# Antibody Fv variants against bacterial mannose-1-phosphate guanylyltransferase 1

Target, mannose-1-phosphate guanylyltransferase 1: MGEREVEIRVEKPWGHERIWANTDRYVGKLLVIETGKRLSLQYHRIKDETILVLRGVLRLELEDDSGALVAHELGPGEHRRIPTGRRHRFSAIERAELVEVSTPELDDVVRIEDDFGREGTSNP

Starting Fv, numbered sequentially along each chain: VH: QITLKESGPTLVKPTQTLTLTCTFSGFSLSTSGMYVSWIRQPPGKALEWLALISKDPMKQNNPSLKSRLTVTKDTSKNQVVLTMTNMDPVDTATYYCARDEGRISLAYWGQGTLVTVSS VL: DIQMTQSPSSLSTSVGDRVTITCRASQGIGRNLAWYQQKPGKAPKLLIYENSNLASGVASRFSGSGSGTDFTFTISSLQPEDVATYFCQQNLGETWTFGQGTKLEIK

Computed backbone of the complex, before any changes:
Amino acid sequence: MGEREVEIRVEKPWGHERIWANTDRYVGKLLVIETGKRLSLQYHRIKDETILVLRGVLRLELEDDSGALVAHELGPGEHRRIPTGRRHRFSAIERAELVEVSTPELDDVVRIEDDFGREGTSNP
Amino acid sequence: QITLKESGPTLVKPTQTLTLTCTFSGFSLSTSGMYVSWIRQPPGKALEWLALISKDPMKQNNPSLKSRLTVTKDTSKNQVVLTMTNMDPVDTATYYCARDEGRISLAYWGQGTLVTVSS
Amino acid sequence: DIQMTQSPSSLSTSVGDRVTITCRASQGIGRNLAWYQQKPGKAPKLLIYENSNLASGVASRFSGSGSGTDFTFTISSLQPEDVATYFCQQNLGETWTFGQGTKLEIK
């Protein structure tokens, strides 16, 4: 029986993250977003990620090829790639649990707008 | 009061390895969300982005030069180091380091250092 | 890799004239487009970022417009100090690329 990697819980003003995989090649996270909360409007300089909704209803704002921020509503089993450089924001219409898989750049976040005063930082 | 300055040899022979150091002040790579990029410009030609580095060992190298480029840092000295192997006369260029600000692009540049590759 | 095609390669015009330089991206880059000015022997100077935002301290005669793949840089009334080479640059992807430049001269 192999040793299980210890997951890391990170508290956030909108809920929490649980980092369950963290290697030089990829990161796996669970995000729990409380009803009515939203994450910062942000982008990544290098990080490329895909989310999969497990529970709840997620509102995803994602920048399209013209530069417009377009809203999508995602329920359980639905997934969406967040390409490098695209502005995006997650909001929970209903308490949302989602899996994020990504390239390994954990500190690679630039916040444009934040409900919690963290603009321009990557602080948790 | 953000400043950057490139230092290193100005003349390199073909096949040798180039090592350039960028020394900066007014910010730190120990802070998340801070990035430094390397850019070069051959005389009379377009700018070419080479590489970036940040707090994490997050590194991205220009794919066309990836096998020749190494970028490292010394956060205690506010320095980043570009190493480029197997230099060729076509690599003659002015080399710049710059603070990479993502969507704001490159607002702060070093003065540049001309590196000539010849026998 | 996102290719940036800039035109014209050179331009000669008169003080007071309106100057237009164009840049085309090989794929959609939203508003992730910057413009730089470079004078001989100097590092590039950022003029415009995110397509239309003036960088700090940049004169209002400079402007940018467009989106997606087609972008335009304008000097509304050319001044003698604007003699320089101008570059566009995409900063969407993980690898940033520059246009080949437009050399601007005064007749």

All structures and binding outcomes were computed predictions, not measurements.

## Trial 1: VL L92S

VL L92S yielded a binder predicted to grip the target less firmly than the starting design. In CDR-L3, VL Leu92 had rested against target Gly85, whereas the serine variant could not be placed reliably. Serine was probably too short to reach this loop, and leucine was retained.

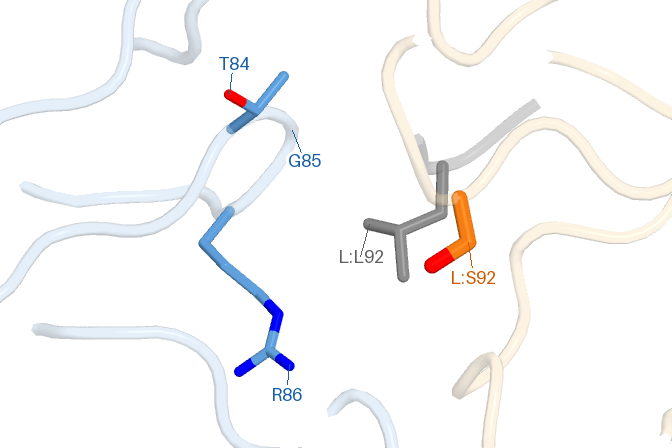
VL L92S beside target Thr84, Gly85 and Arg86, with the old side chain gray, the new one orange and target residues blue. These views use one predicted model apiece and draw its polar contacts as dashes; the description keeps to bonds found in a majority of the models.

## Trial 2: VL E94R

In the VL E94R variant, predicted recognition of the target improved over the starting design. VL Glu94, in CDR-L3, had made a backbone hydrogen bond to target Arg45. Arginine instead hydrogen-bonded to the backbone of target Ile46 and lay against Ile46 and Thr84, suggesting that its length and hydrogen-bond donors suited these loops. The mutation was carried forward.

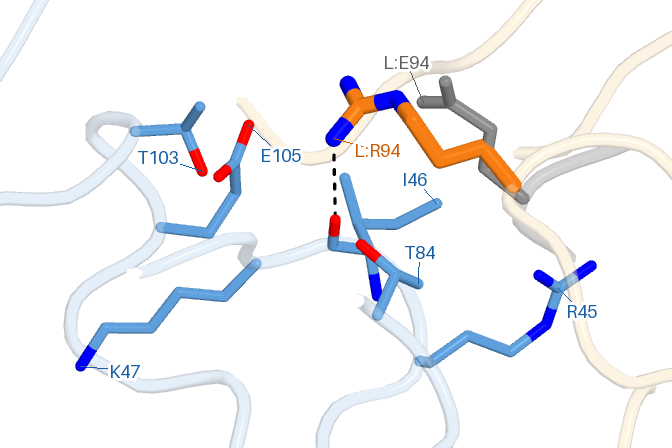
VL E94R with target Arg45, Ile46, Thr84 and Glu105.

## Trial 3: VH L52V and R103K, VL I29M and G30Q

As a variant of the best design so far, VH L52V and R103K with VL I29M and G30Q was a far weaker predicted binder. No dependable binding mode emerged. Previously, VH Leu52 had contacted target Arg45 and Ile46, while VH Arg103 had formed a salt bridge with target Glu63 and hydrogen bonds to Tyr43 and Gly85. VL Gly30 had shared a backbone hydrogen bond with target Asp65, which VL Ile29 only grazed. The loss could not be assigned to one mutation, and all were discarded.

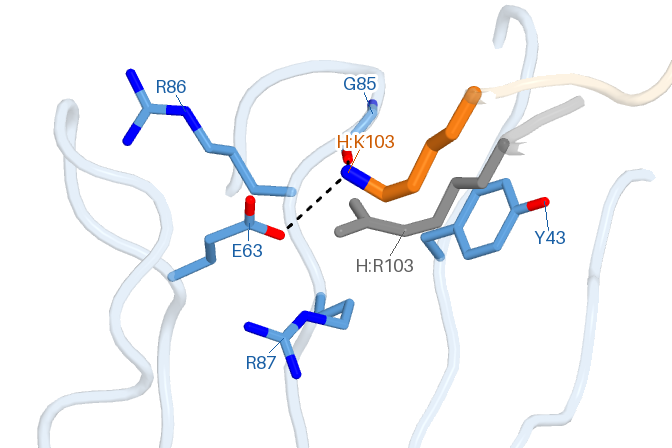
VH R103K with target Tyr43, Glu63, Gly85 and Arg87.

## Trial 4: VH K55S

For VH K55S, the computed outcome was a binder likely on par with the best design so far. This CDR-H2 position lost its salt bridge to target Asp107, and serine found no lasting partner. A new salt bridge between VL Arg94 and target Glu105 may have compensated. Lysine was retained.

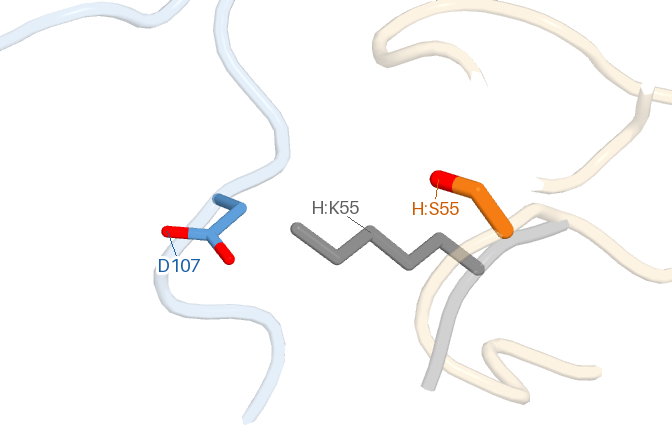
VH K55S beside target Asp107.

## Trial 5: VL L92K

The VL L92K variant looked, in the prediction, like a worse binder than the best design so far. VL Leu92 had lain against target Gly85 and Arg86, whereas lysine brought a positive charge close to that arginine. Repulsion and lost packing were plausible causes, and the mutation was dropped.

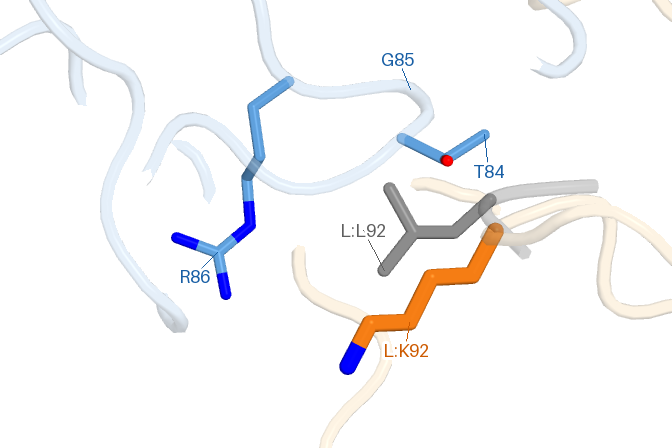
VL L92K with target Thr84, Gly85 and Arg86.

## Trial 6: VH M58I, Q60I and G102Y, VL R94Y

VH M58I, Q60I and G102Y were evaluated with VL R94Y, and the resulting binder was predicted to be much looser than the best design so far. Its position on the target was uncertain. VH Met58 had contacted target Glu105 and Asp108, VH Gln60 had met target Ile46, and VH Gly102 had skimmed target Tyr43 and Arg45. Crowding by VH Tyr102 or loss of the VL Arg94 contacts could have contributed, but neither was isolated. None was kept.

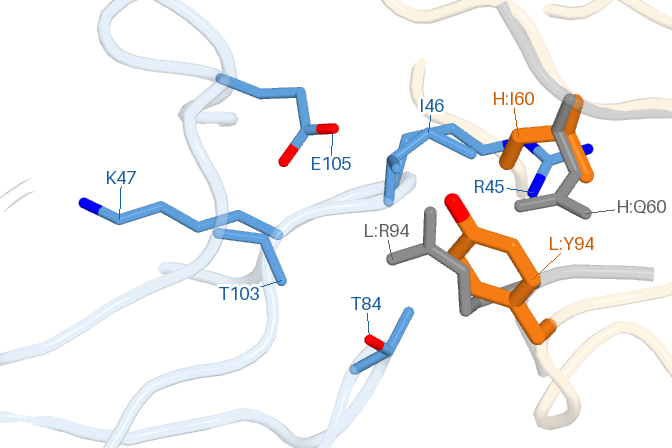
VL R94Y and VH Q60I, overlaid on the earlier design's pose, near target Ile46 and Thr84.

## Trial 7: VH D100Q

VH D100Q yielded a binder expected to hold the target far less firmly than the best design so far. In CDR-H3, VH Asp100 had packed against target Arg45 and formed a salt bridge with it. Neutral glutamine gave no credible bound arrangement, suggesting that this charge pair anchored the interface. Aspartate was retained.

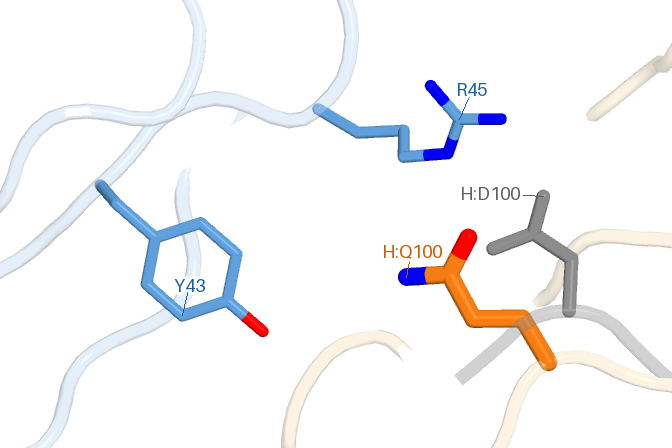
VH D100Q, overlaid on the earlier design's pose, with target Tyr43 and Arg45.

## Trial 8: VL L92N

In the VL L92N variant, predicted recognition was about equal to that of the best design so far. Asparagine exchanged leucine's packing against target Gly85 and Arg86 for a hydrogen bond to Arg86. An uncharged polar side chain of similar size could apparently serve this loop equally well. Leucine stayed.

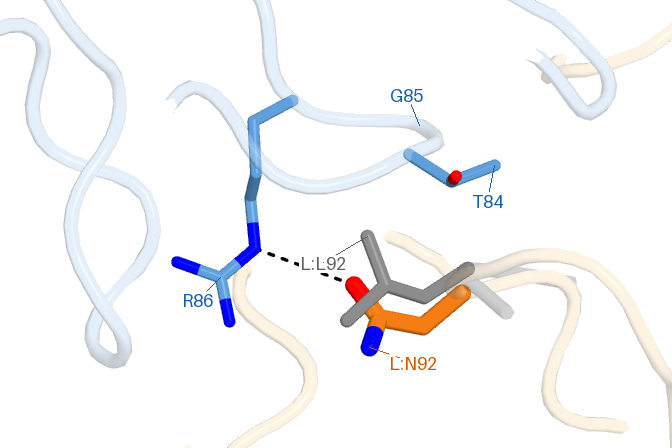
VL L92N with target Thr84, Gly85 and Arg86.

## Trial 9: VH M58G

As a variant of the best design so far, VH M58G was a stronger predicted binder. Methionine in CDR-H2 had packed against target Glu105 and Asp108, while glycine only brushed Ile46 and Glu105. However, VH Pro57 gained contact with target Glu105, and VL Arg31 no longer sat near the like-charged target Arg87. Removing the side chain may have let the binder settle more favorably. The mutation was carried forward with VL E94R.

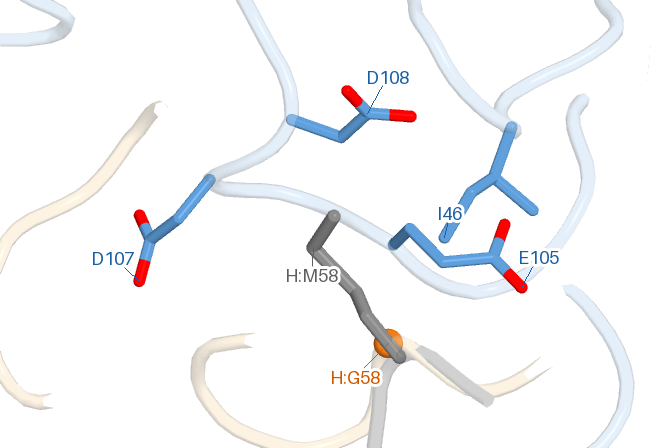
VH M58G with target Ile46, Glu105, Asp107 and Asp108.

## Trial 10: VH L52W

For VH L52W, the computed outcome was a binder likely far looser than the best design so far. Like leucine, tryptophan contacted target Arg45 and Ile46 from CDR-H2, and VL Arg94 gained a backbone hydrogen bond with target Arg45. Yet VH Tyr35 lost its hydrogen bond to target Asp108, and VH Pro57 parted from target Pro104 and Glu105. The bulky ring probably displaced neighboring contacts, and it was rejected.

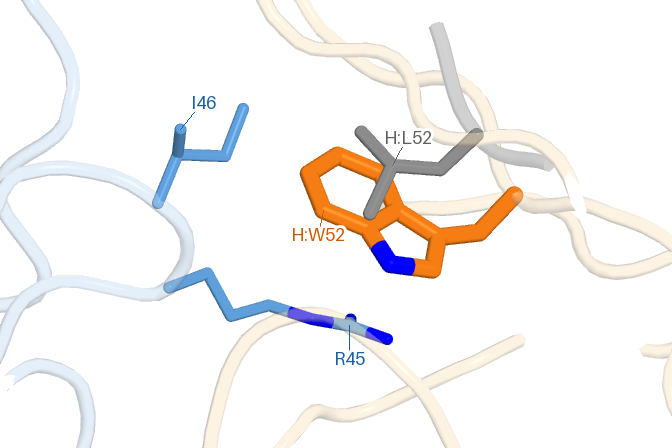
VH L52W with target Arg45 and Ile46.

## Trial 11: VH Y35F and K59E, VL G30Y and L92Q

The variant combining VH Y35F and K59E with VL G30Y and L92Q looked like a far worse predicted binder than the best design so far. The complex could not be modelled with confidence. Phenylalanine lacked the hydroxyl for the bond from VH Tyr35 to target Asp108, and VL Tyr30 added bulk where glycine had met target Asp65. VL Leu92 had contacted target Gly85 and Arg86, while VH Lys59 had hardly reached target Ile46. Individual effects remained unresolved, and the set was discarded.

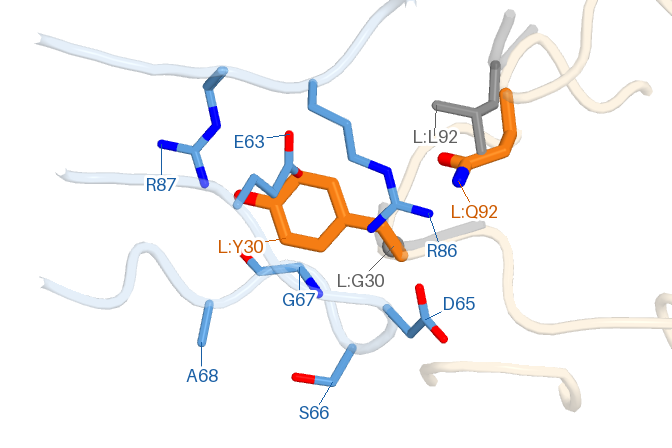
VL G30Y and L92Q, overlaid on the earlier design's pose, near target Asp65 and Arg86.

## Trial 12: VH K55S

VH K55S was evaluated again, now alongside VH Gly58, and the resulting binder was predicted to be looser than the best design so far. Serine gave up lysine's packing and salt bridge with target Asp107, while VH Asp56 replaced VH Pro57 against target Glu105. Unlike in trial 4, no compensating salt bridge appeared, which might explain why the same mutation fared differently. Lysine was retained.

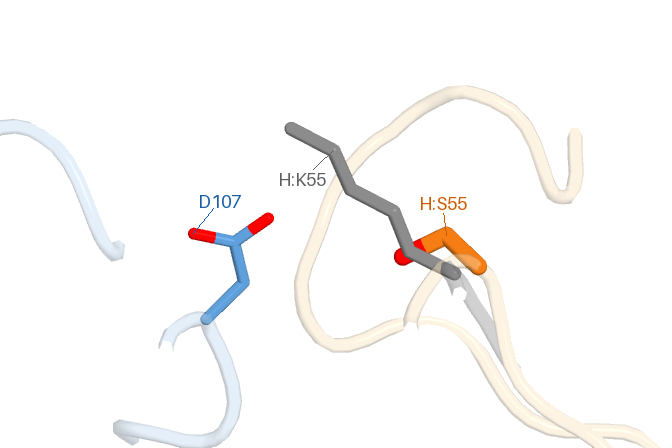
VH K55S with target Asp107.

## Trial 13: VH S32Q, D100S and R103N, VL N32S

VH S32Q, D100S and R103N with VL N32S yielded a binder predicted to grip far less firmly than the best design so far. No trustworthy pose was obtained. VH Ser32 had hydrogen-bonded to target Ser122, and VL Asn32 had lightly touched target Glu63. The CDR-H3 mutations removed the charges that paired with target Arg45 and Glu63. Given trial 7, losing VH Asp100 might alone have sufficed, although D100S was not tested separately. All were dropped.

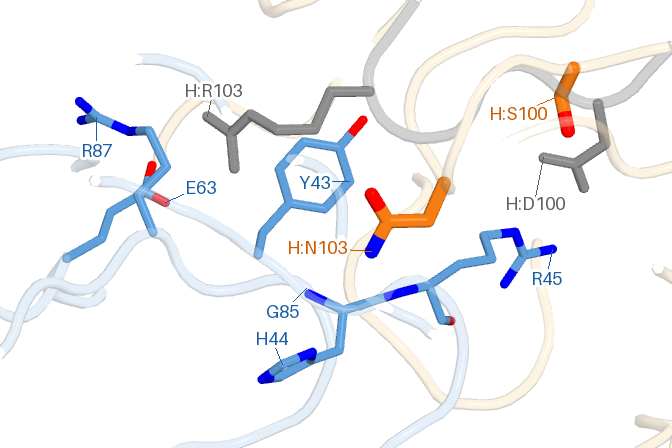
VH R103N and D100S, overlaid on the earlier design's pose, with target Tyr43, Arg45 and Glu63.

## Trial 14: VH L52Q

In the VH L52Q variant, predicted recognition was much poorer than in the best design so far. Leucine had fitted against target Arg45 and Ile46, but the glutamine variant had no well-defined placement. A polar amide was presumably a poor partner for the hydrocarbon portions of those residues. The mutation was discarded.

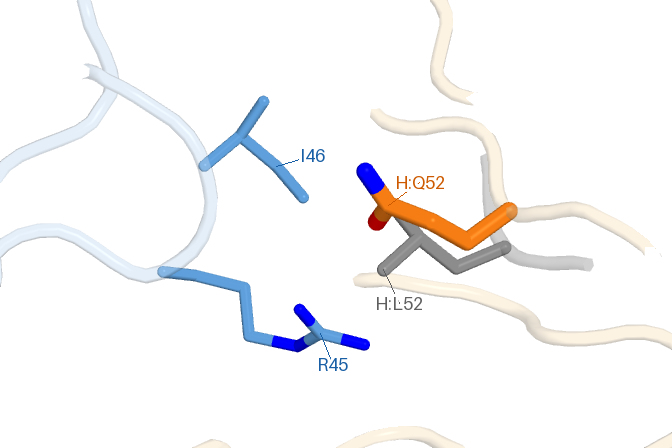
VH L52Q with target Arg45 and Ile46.

## Trial 15: VH L52Y

As a variant of the best design so far, VH L52Y was a much weaker predicted binder. Tyrosine kept contact with target Ile46 but not Arg45. Although VH Lys59 gained a hydrogen bond to target Asn22, VH Pro57 again left target Pro104 and Glu105. As with tryptophan, the ring seemed too large for the site, and leucine stayed.

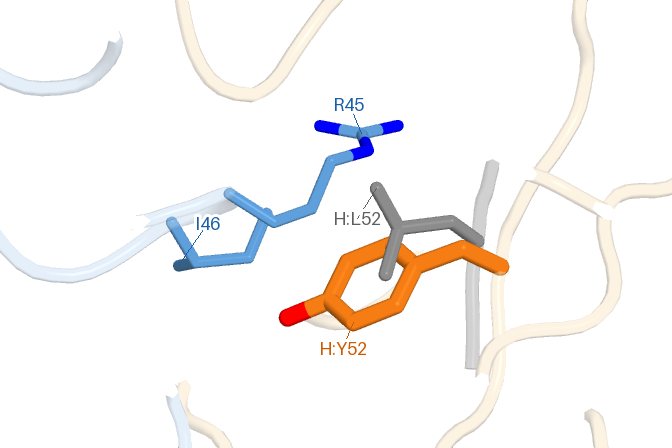
VH L52Y with target Arg45 and Ile46.

## Trial 16: VH S54L, K55S, P57I and Q60A

For VH S54L, K55S, P57I and Q60A together, the computed outcome was a binder likely tighter than the best design so far. VH Leu54 packed against target Asp107 and Asp108, whereas serine had only grazed Ile46. VH Ser55 replaced the salt bridge to target Asp107 with a hydrogen bond. VH Ile57 contacted target Leu106 and Asp107 instead of proline's partners, Pro104 and Glu105. VH Ala60 just reached target Ile46, where glutamine no longer had a stable contact.

Elsewhere, VH Tyr35 gained contact with target Val110, while VL Arg94 lost its hydrogen bond to target Ile46 and its packing against Thr84. Closer aliphatic packing along the acidic loop may have outweighed these losses, although no single mutation could be credited. The whole CDR-H2 set was carried forward.

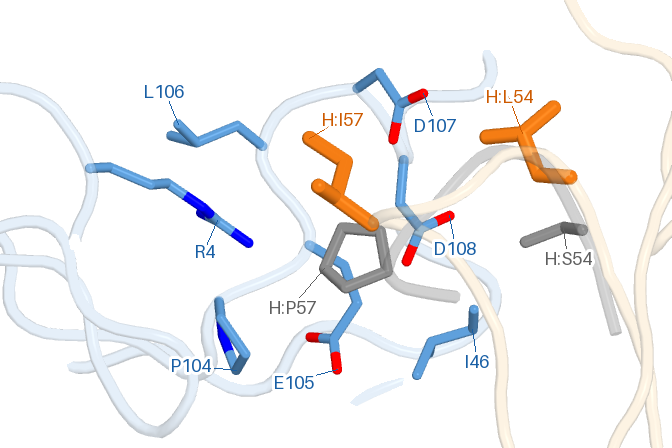
VH P57I and S54L with target Ile46 and residues Pro104 to Asp108.

## Trial 17: VH Y35A

The VH Y35A variant looked, as modelled, like neither a better nor a worse binder than the best design so far. In CDR-H1, alanine lost tyrosine's packing against target Arg45 and Val110 and its hydrogen bond to Asp108. VH Ser32 switched its hydrogen bond from target Ser122 to the Val109 backbone, while VH Leu54 and VH Ile57 gained contacts with target Ile46 and Glu105, respectively. These adjustments possibly offset the loss. Tyrosine was retained.

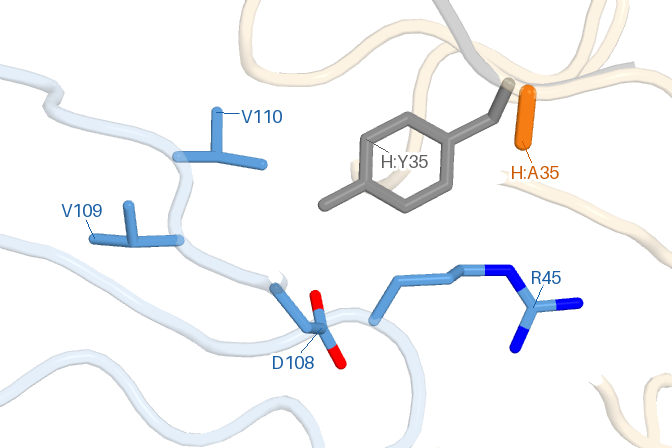
VH Y35A with target Arg45, Asp108, Val109 and Val110.

## VH S54L, K55S, P57I, M58G and Q60A with VL E94R

The overall best design came from trial 16. It was predicted to bind far better than the starting design, with moderate confidence in its modelled interface.

Final Fv: VH: QITLKESGPTLVKPTQTLTLTCTFSGFSLSTSGMYVSWIRQPPGKALEWLALILSDIGKANNPSLKSRLTVTKDTSKNQVVLTMTNMDPVDTATYYCARDEGRISLAYWGQGTLVTVSS VL: DIQMTQSPSSLSTSVGDRVTITCRASQGIGRNLAWYQQKPGKAPKLLIYENSNLASGVASRFSGSGSGTDFTFTISSLQPEDVATYFCQQNLGRTWTFGQGTKLEIK

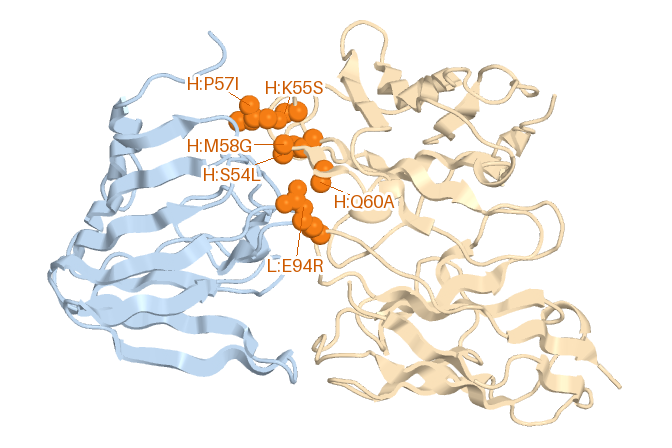
The final complex, with the target pale blue, the binder pale orange and side chains differing from the start as orange spheres.

The predictions favored a binder built around target Arg45 and Ile46, with an acidic residue at VH 100, a medium-sized aliphatic side chain at VH 52, and arginine over glutamate at VL 94. VL Trp96 also packed against target Arg45, VH Arg103 paired with target Glu63, and VL Gly30 bonded to the backbone of target Asp65, although none of these was mutated alone.

Along target Leu106 to Asp108, the preferred combination was aliphatic side chains at VH 54 and 57, a hydrogen-bonding serine at VH 55 and glycine at VH 58. Beside target Gly85 and Arg86, VL 92 accepted leucine or asparagine, and the ring of VH Tyr35 was dispensable in the final background. The predictions argued against neutralizing VH Asp100, placing aromatic or polar residues at VH 52, putting serine or a positive charge at VL 92, and removing VH Lys55 without compensating contacts.